# Substitutions in a minibinder against a bacterial RNA polymerase sigma factor

The binder covers a mostly helical surface of an RNA polymerase sigma factor, where nonpolar side chains and threonines lie between arginines. The binder is a 68-residue helical miniprotein. All structures and binding outcomes here come from prediction, and none has been measured.

Target sequence: MSNLFNRDRRRFEAFIRQHRPSLLGLARRLCARSSLEPEDLVQETFERAMPEFEHLKDRTDSAAAAWLCTTMTNRFLDYCRRQRTESRGMPHLALVQDLAVSPEETQENWALVSTDAFQKAIERLKPHLRDAYRLHAEGKRYNAIAEHFNVPVGTVGSWLTLARRDLKELLLPQVAVAREQGATSS

Starting binder: MDIQEIIAMAILYSAGELPEEEVEEVKKALKALKESGVSPEELLEELEGDPEAREKLRKFMKEFGIME

Structure prediction before any mutation:
């Protein structure tokens, strides 16, 4: 048993050494337009290959390379889909923090509001406020937002202030309902 | 462009994630492989263990005239 395990472990280490350079090259190409590190993508791919090695070790080099390539590419696509979902706006905590501008406005009030409720409230803003707030939520700097709308930077500041005010008005009833439901436990 | 990259690009294409200029690069690579003696069918055999990826590559090659 231990001799077979050591042989399989040595074979897997050799398999990694054989395929890693070309796989890393592909990973760098896939990740060129992404924040995902190529080395992390390669690492995850080999971690997935380890339990499958009994099926991979007897394949031709090209068939094993194809398996690694398809596995890595599908992991990359899943990463992209998750990033697009998470980057459609600020993470929930960041939205909570953006609205809670003073110590008197505790983050606990806005933390009761769901991500879906934040997104729906943003959709209900007047178009220029909505579009400006979305760019802000995507991490765009004020001067980039100002350039996008062809307005002074100070106008962007005013729009974001109005957007936050309107969001608070839209979301306050939902905070009140959530607090009543939590307090009554019904 | 090697076989691994061709497979990856076909998967990206199926997902709508491949820029048009890279589609042309893949087409050129597939034609060069065919001219070097690697048939489309031989290439698809490398994906025998992954029918979904195999079908994506097959559809790419049919769409762009690399195979019938």

Each mutant is compared with the parent sequence, meaning the best design up to that point.

## Q to F at position 4

Binder Q4, in helix 1, rests against target A65 and C69. With F here, the predicted grip on the target tightens, and this mutant becomes the parent sequence.

The ring keeps both contacts and adds target S62 and A66. These small side chains probably leave room for a broad hydrophobic group to lie against their helix.

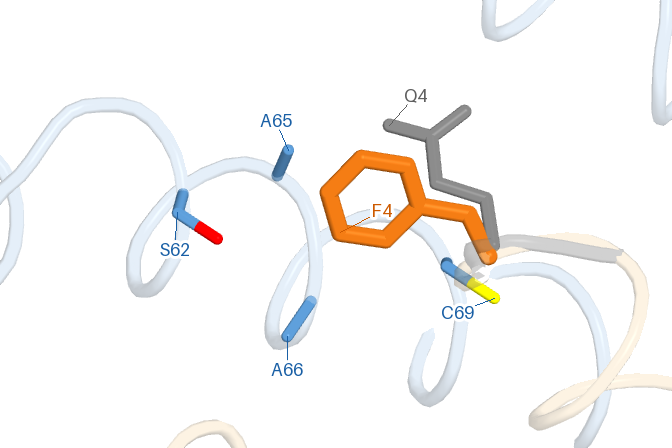
Q to F at position 4 near target S62, A65, A66 and C69, with the old binder laid onto the new pose, the old side chain gray, the new one orange and target residues blue. Each close-up shows one of several predicted models, with close polar atoms joined by dashes; the text goes by what most predictions agree on, which may be fewer bonds.

## V to M at position 38, E to A at position 46, D to M at position 50

Binder V38, in a loop, has no steady target contact. E46 in helix 3 hydrogen-bonds to target S62, and D50 in a loop to target T70. I read the prediction as a gain for binding, and all three substitutions carry forward.

Binder M38 stays off the target, A46 grazes target A63 and A66, and M50 lies against target A66, W67, T70 and P103. Covering that largely nonpolar patch plausibly outweighs two lost hydrogen bonds, though the credit cannot be divided.

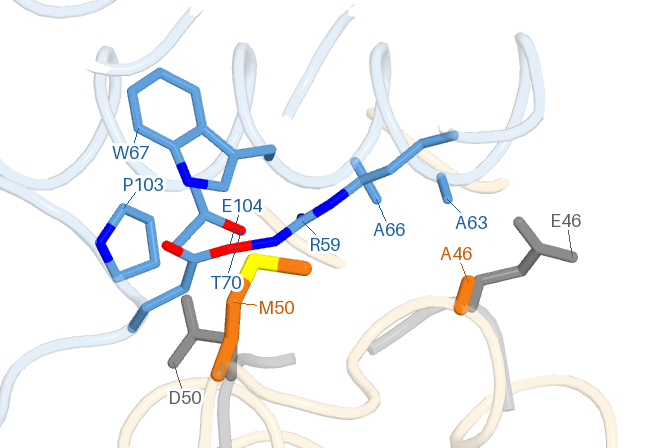
D to M at position 50 and E to A at position 46, near target A63, A66, W67, T70 and P103.

## I to L at position 11

Binder I11, in helix 1, sits on target T70 and T73. The mutant behaves in the model as an equivalent binder, so the parent sequence stays.

Leucine covers the same threonines, as suits a side chain of equal size. Binder F4 loses target S62 and binder L12 loses target T73 and F76, at no apparent net cost.

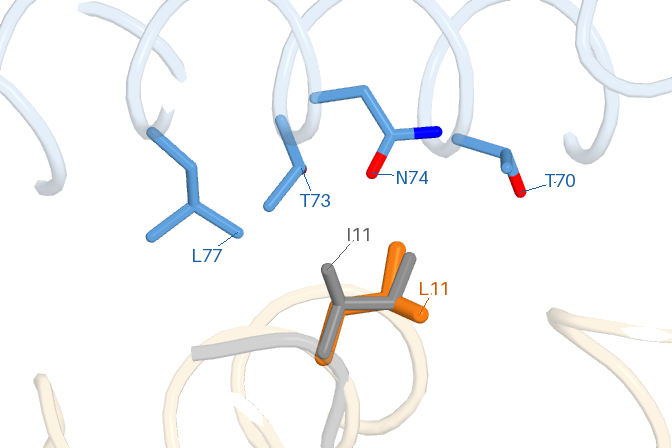
I to L at position 11, near target T70, T73, N74 and L77.

## F to M at position 4, P to L at position 51, E to Y at position 52

Binder F4 covers target S62, A65, A66 and C69. In helix 4, P51 brushes target P103, while E52 touches target T106 and hydrogen-bonds to the backbone of target Q107. This mutant is predicted to bind far less tightly than the parent sequence and is dropped.

The pose is different: binder M4 moves to target R29 and L30, Y52 takes over target A66 and C69, and L51 has no steady contact. The substitutions may together destabilize the original arrangement.

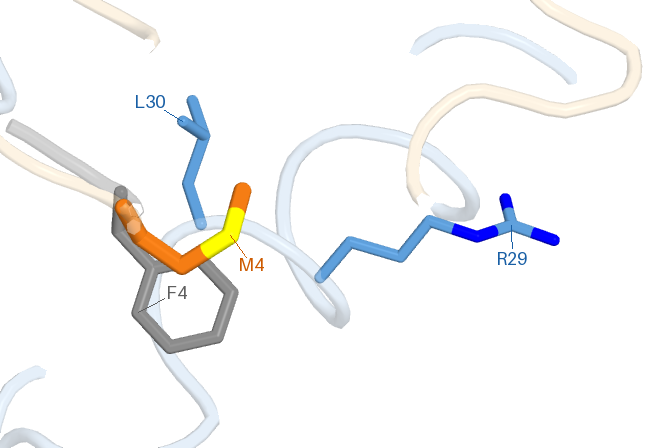
F to M at position 4 near target R29 and L30, with the old binder laid onto the new pose.

## M to N at position 50

Binder M50 spans target A66, W67, T70 and P103. Against the parent sequence, the mutant is computed to be weaker and is not kept.

Asparagine only grazes target T70. Elsewhere, binder E5 gains target L26 and binder F4 loses target S62. This single substitution suggests that the patch prefers a nonpolar side chain to a short polar one.

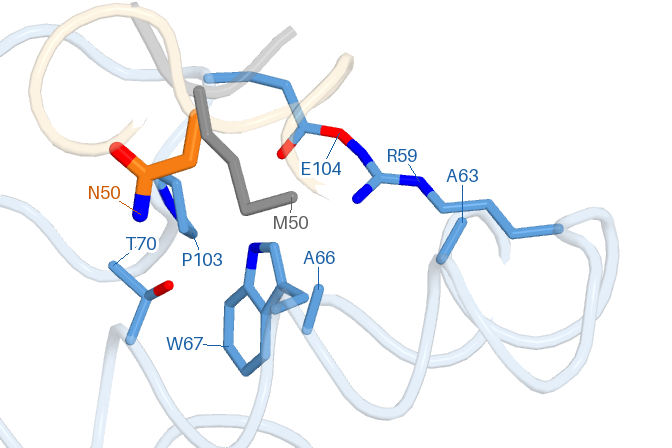
M to N at position 50, near target A66, W67, T70 and P103.

## F to H at position 4, L to Y at position 12, A to R at position 15

Along helix 1, binder F4 covers the target patch around A65, L12 meets target L30, T73, F76 and L77, and A15 meets target L77. With these substitutions, predicted affinity falls sharply, and the parent sequence stays.

No reliable pose emerges. Adding polar groups at three largely nonpolar contacts is a plausible cause.

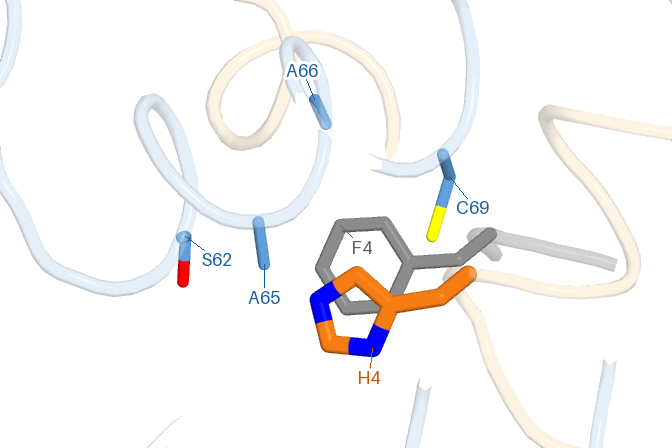
F to H at position 4, with target S62, A65, A66 and C69.

## F to M at position 4, I to L at position 11, M to V at position 50

Binder F4 lies by target A65 and C69, I11 on target T70 and T73, and M50 on the patch around target W67. The modelled grip neither tightens nor loosens, and the parent sequence remains.

Binder M4 touches target L23, A65 and C69, and L11 keeps both threonines. V50 retains target A66, W67 and P103, while binder A53 picks up target T70. Staying hydrophobic seems sufficient here, so M4 alone probably does not explain the earlier change of pose.

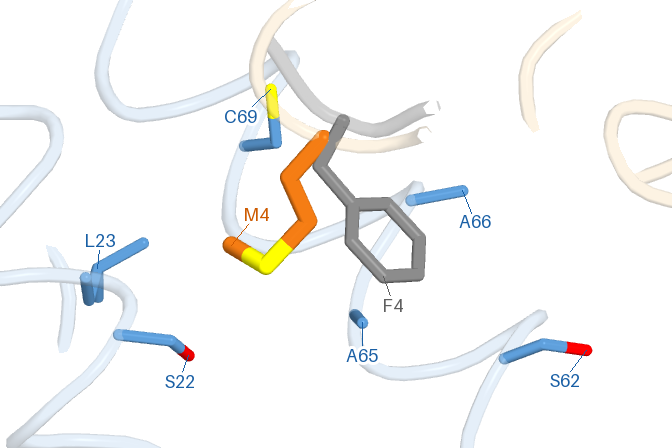
F to M at position 4, near target L23, S62, A65, A66 and C69.

## M to D at position 9, I to Q at position 11, E to Y at position 25

Binder M9 in helix 1 leans on target R29, E25 in helix 2 forms a salt bridge with it, and I11 covers target T70 and T73. I take the prediction as a loss for binding, and the mutant is set aside.

Binder D9 pairs with target R29, but Y25 has no steady contact and E5 loses its bridge to that arginine. Q11 keeps both threonines and hydrogen-bonds to target T70 and N74, while F4 slides toward target S22 and L23. The new polar bonds may not repay the cost of shedding water and losing existing bridges.

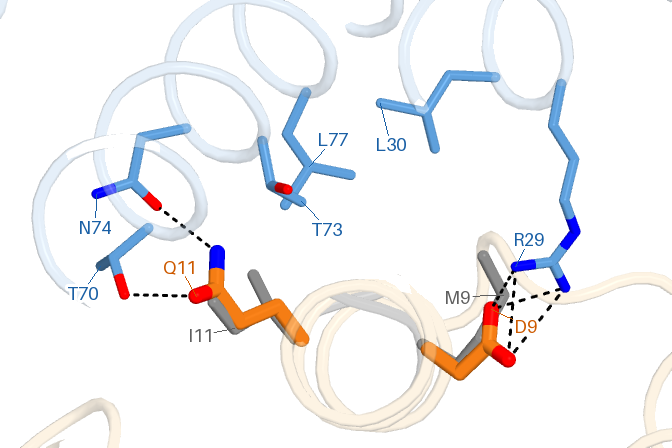
I to Q at position 11 and M to D at position 9, near target R29, T70, T73 and N74.

## L to F at position 12, L to I at position 47, K to Q at position 56

Binder L12 sits among target L30, T73, F76 and L77. L47 in helix 3 grazes target A66 and T70, and K56 in helix 4 grazes target N74. The mutant models as a severely compromised binder and is dropped.

It has no dependable pose. Phenylalanine is still hydrophobic, so shape may matter at position 12, although the other substitutions could contribute.

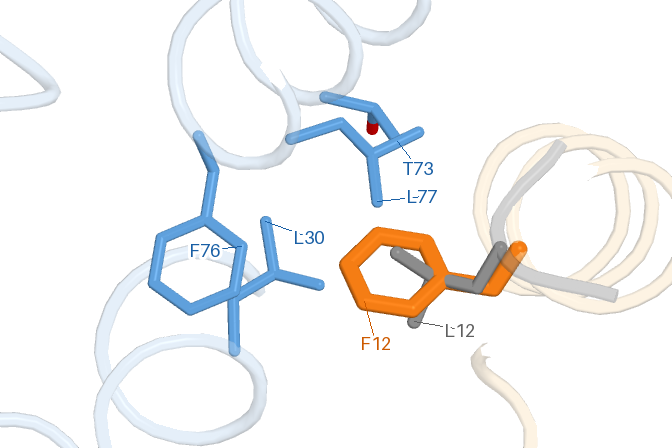
L to F at position 12, with target L30, T73, F76 and L77.

## M to I at position 1, I to V at position 7, K to Q at position 56

Binder M1, at the chain's start, brushes target R29. I7 in helix 1 rests on target C69, and K56 brushes target N74. This mutant is expected to bind much less tightly than the parent sequence, which stays.

Binder I1 still brushes target R29, V7 leaves target C69 and only grazes T70, and Q56 has no steady contact. Valine may be too short, but Q56 also appears in the preceding mutant and remains a suspect.

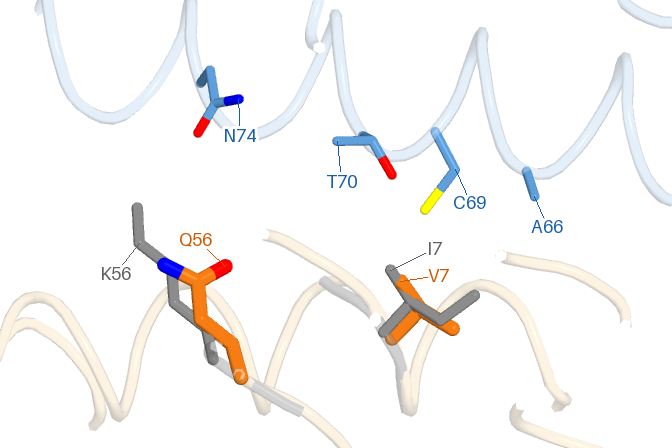
I to V at position 7 and K to Q at position 56, near target A66, C69, T70 and N74.

## S to D at position 14

Binder S14, in helix 1, has no steady target contact. Predicted binding is equivalent to that of the parent sequence, which is retained.

Aspartate finds no partner either, which probably explains why the added charge matters little.

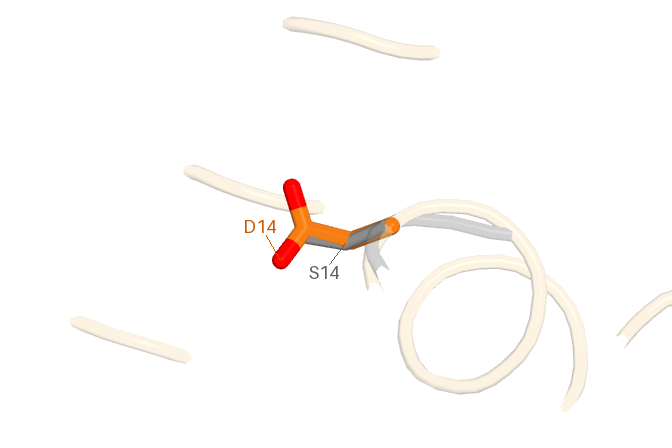
S to D at position 14, with no target residue close enough to draw.

## I to L at position 11, K to E at position 31, F to L at position 64

Binder I11 covers target T70 and T73, while K31 in helix 2 and F64 in helix 4 have no steady target contact. With these substitutions, predicted affinity rises, and the mutant becomes the parent sequence.

Binder L11 keeps both threonines, E31 and L64 stay off the target, and L12 again loses target T73 and F76. The contacts do not explain the gain. Since L11 alone is neutral, the other two may act through the binder's charge or fold.

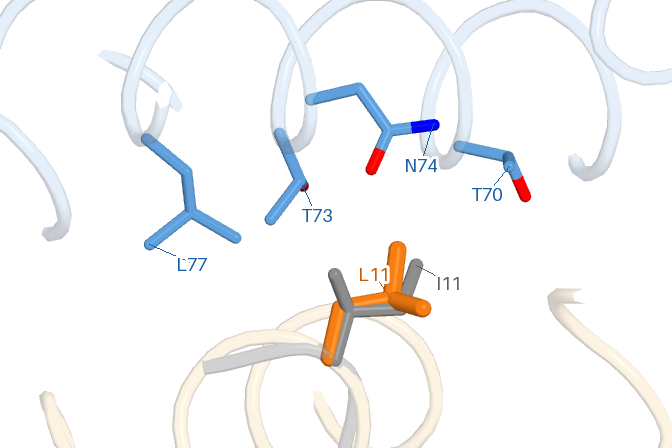
I to L at position 11, near target T70, T73, N74 and L77.

## E to I at position 17, E to F at position 22, E to S at position 48

Binder E17, in a loop, touches target L77 and forms a salt bridge with target R84. E22 in helix 2 pairs with target R29, and E48 in a loop has no steady contact. The predicted grip loosens greatly, so the parent sequence stays.

Binder I17 keeps target L77, F22 only brushes target R29, and S48 remains unengaged. Binder L12 regains target F76, but both salt bridges are gone, which is the likeliest cause.

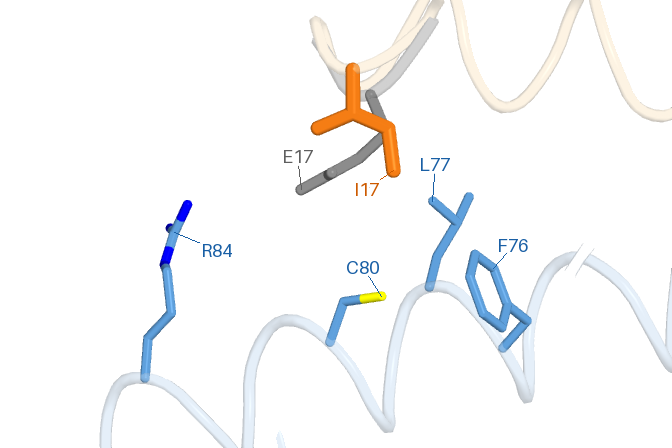
E to I at position 17, near target F76, L77, C80 and R84.

## E to R at position 5, L to A at position 12, L to Q at position 47

Binder E5 in helix 1 pairs with target R29, L12 contacts target L30 and L77, and L47 grazes target A66 and T70. I read the prediction as a large loss for binding, and nothing carries forward.

The model finds no convincing pose. Binder R5 could repel target R29, A12 removes hydrophobic bulk, and Q47 might disturb the binder's own packing.

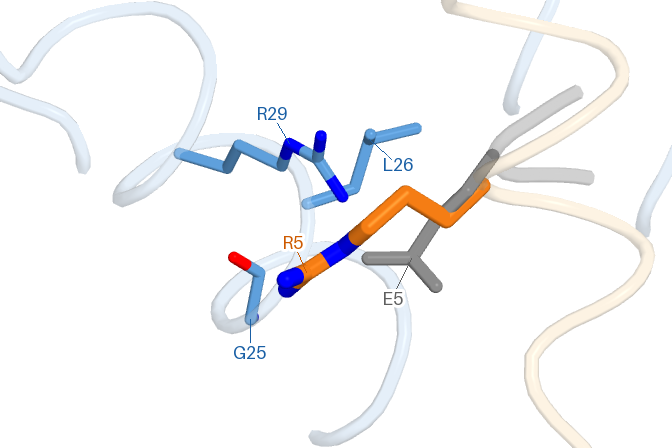
E to R at position 5 near target G25, L26 and R29, with the mutant laid onto the earlier design's pose.

## A to L at position 8, L to T at position 12, A to W at position 15

In helix 1, binder A8 fits against target L26 and T73, L12 against target L30 and L77, and A15 against target L77. The mutant behaves in the model as a far poorer binder and is discarded.

Its placement is unresolved. Enlarging both alanines may hold the helix off the target, while threonine offers less nonpolar surface than leucine.

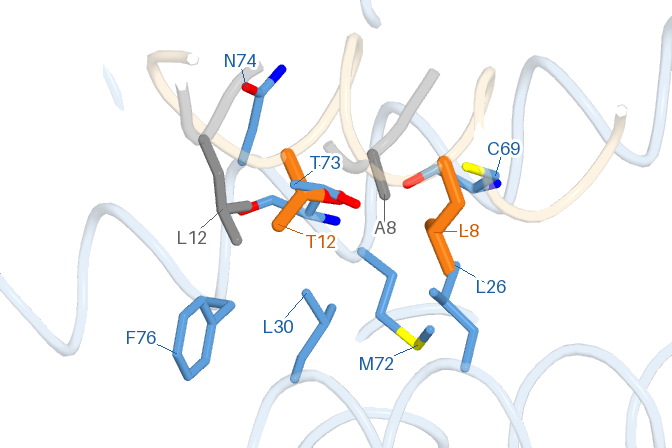
A to L at position 8 and L to T at position 12 near target L26, L30, T73 and F76, with the mutant laid onto the earlier design's pose.

## I to A at position 7, E to D at position 21, E to G at position 52

Binder I7 rests on target C69, E21 in helix 2 grazes target R33, and E52 touches target T106. This mutant is predicted to bind far less tightly than the parent sequence and is not adopted.

None of the new residues holds a steady contact, and the pose shifts. Binder E5 loses its bridge to target R29, and M50 loses target A66 and P103. Shortening these side chains may remove support, and glycine may also loosen helix 4.

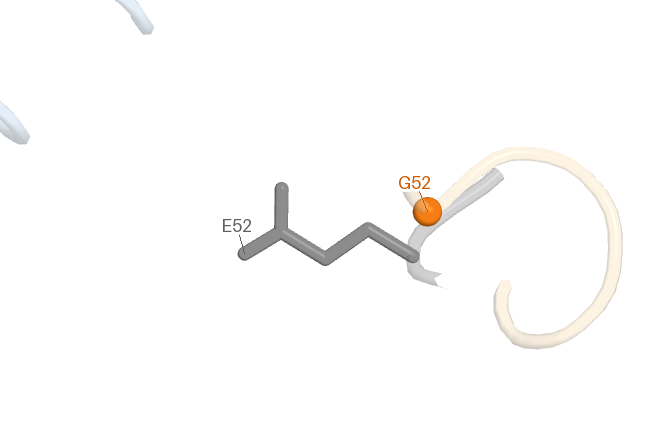
E to G at position 52, with the old binder laid onto the new pose and no target residue close enough to draw.

## F to L at position 4, L to F at position 11, E to L at position 52

Binder F4 covers target S62, A65, A66 and C69, L11 covers target T70 and T73, and E52 touches target T106. Against the parent sequence, the mutant is computed to be much weaker and is dropped.

Binder L4 keeps only target A65 and C69, F11 adds target N74, L52 has no steady contact, and M50 loses target T70. Reduced coverage at positions 4 and 52 may outweigh the larger ring at 11.

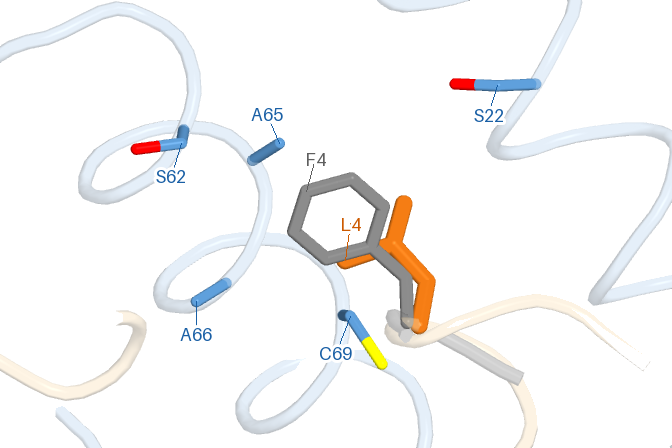
F to L at position 4, near target S62, A65, A66 and C69.

## The resulting design

The best design overall is the mutant that adds L11, E31 and L64 to the earlier F4, M38, A46 and M50. It is predicted to bind far better than the starting binder, with a confidently modelled interface.

Final binder: MDIFEIIAMALLYSAGELPEEEVEEVKKALEALKESGMSPEELLEALEGMPEAREKLRKFMKELGIME

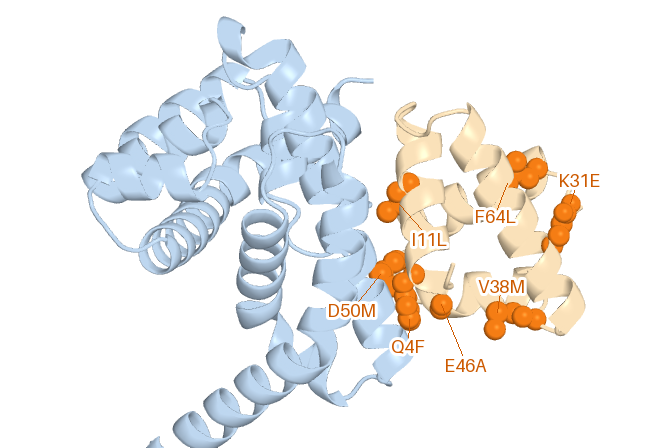
The whole final complex, with the target pale blue, the binder pale orange and side chains that differ from the start as orange spheres.

## What this target wants from a binder

The predictions favor a nonpolar face on binder helix 1: phenylalanine at 4 over target S62, A65, A66 and C69, isoleucine at 7 on target C69, and leucine or isoleucine at 11 on target T70 and T73. They also favor methionine at 50 over the patch around target W67, where valine is tolerated in one combination. Only positions 4, 11 and 50 of these are tested singly.

Binder L12, against target L30 and L77, looks best left alone between small A8 and A15. Every mutant that replaces it lacks a reliable pose, though each has other substitutions too.

Around this core, the predictions favor binder glutamates at 5, 22 and 25 for target R29, at 17 for target R84, and at 52 beside target T106. They argue against a short polar residue at 50 and, on evidence from combined substitutions, against shortening I7, enlarging the alanines, making the nonpolar face polar or giving up those glutamates.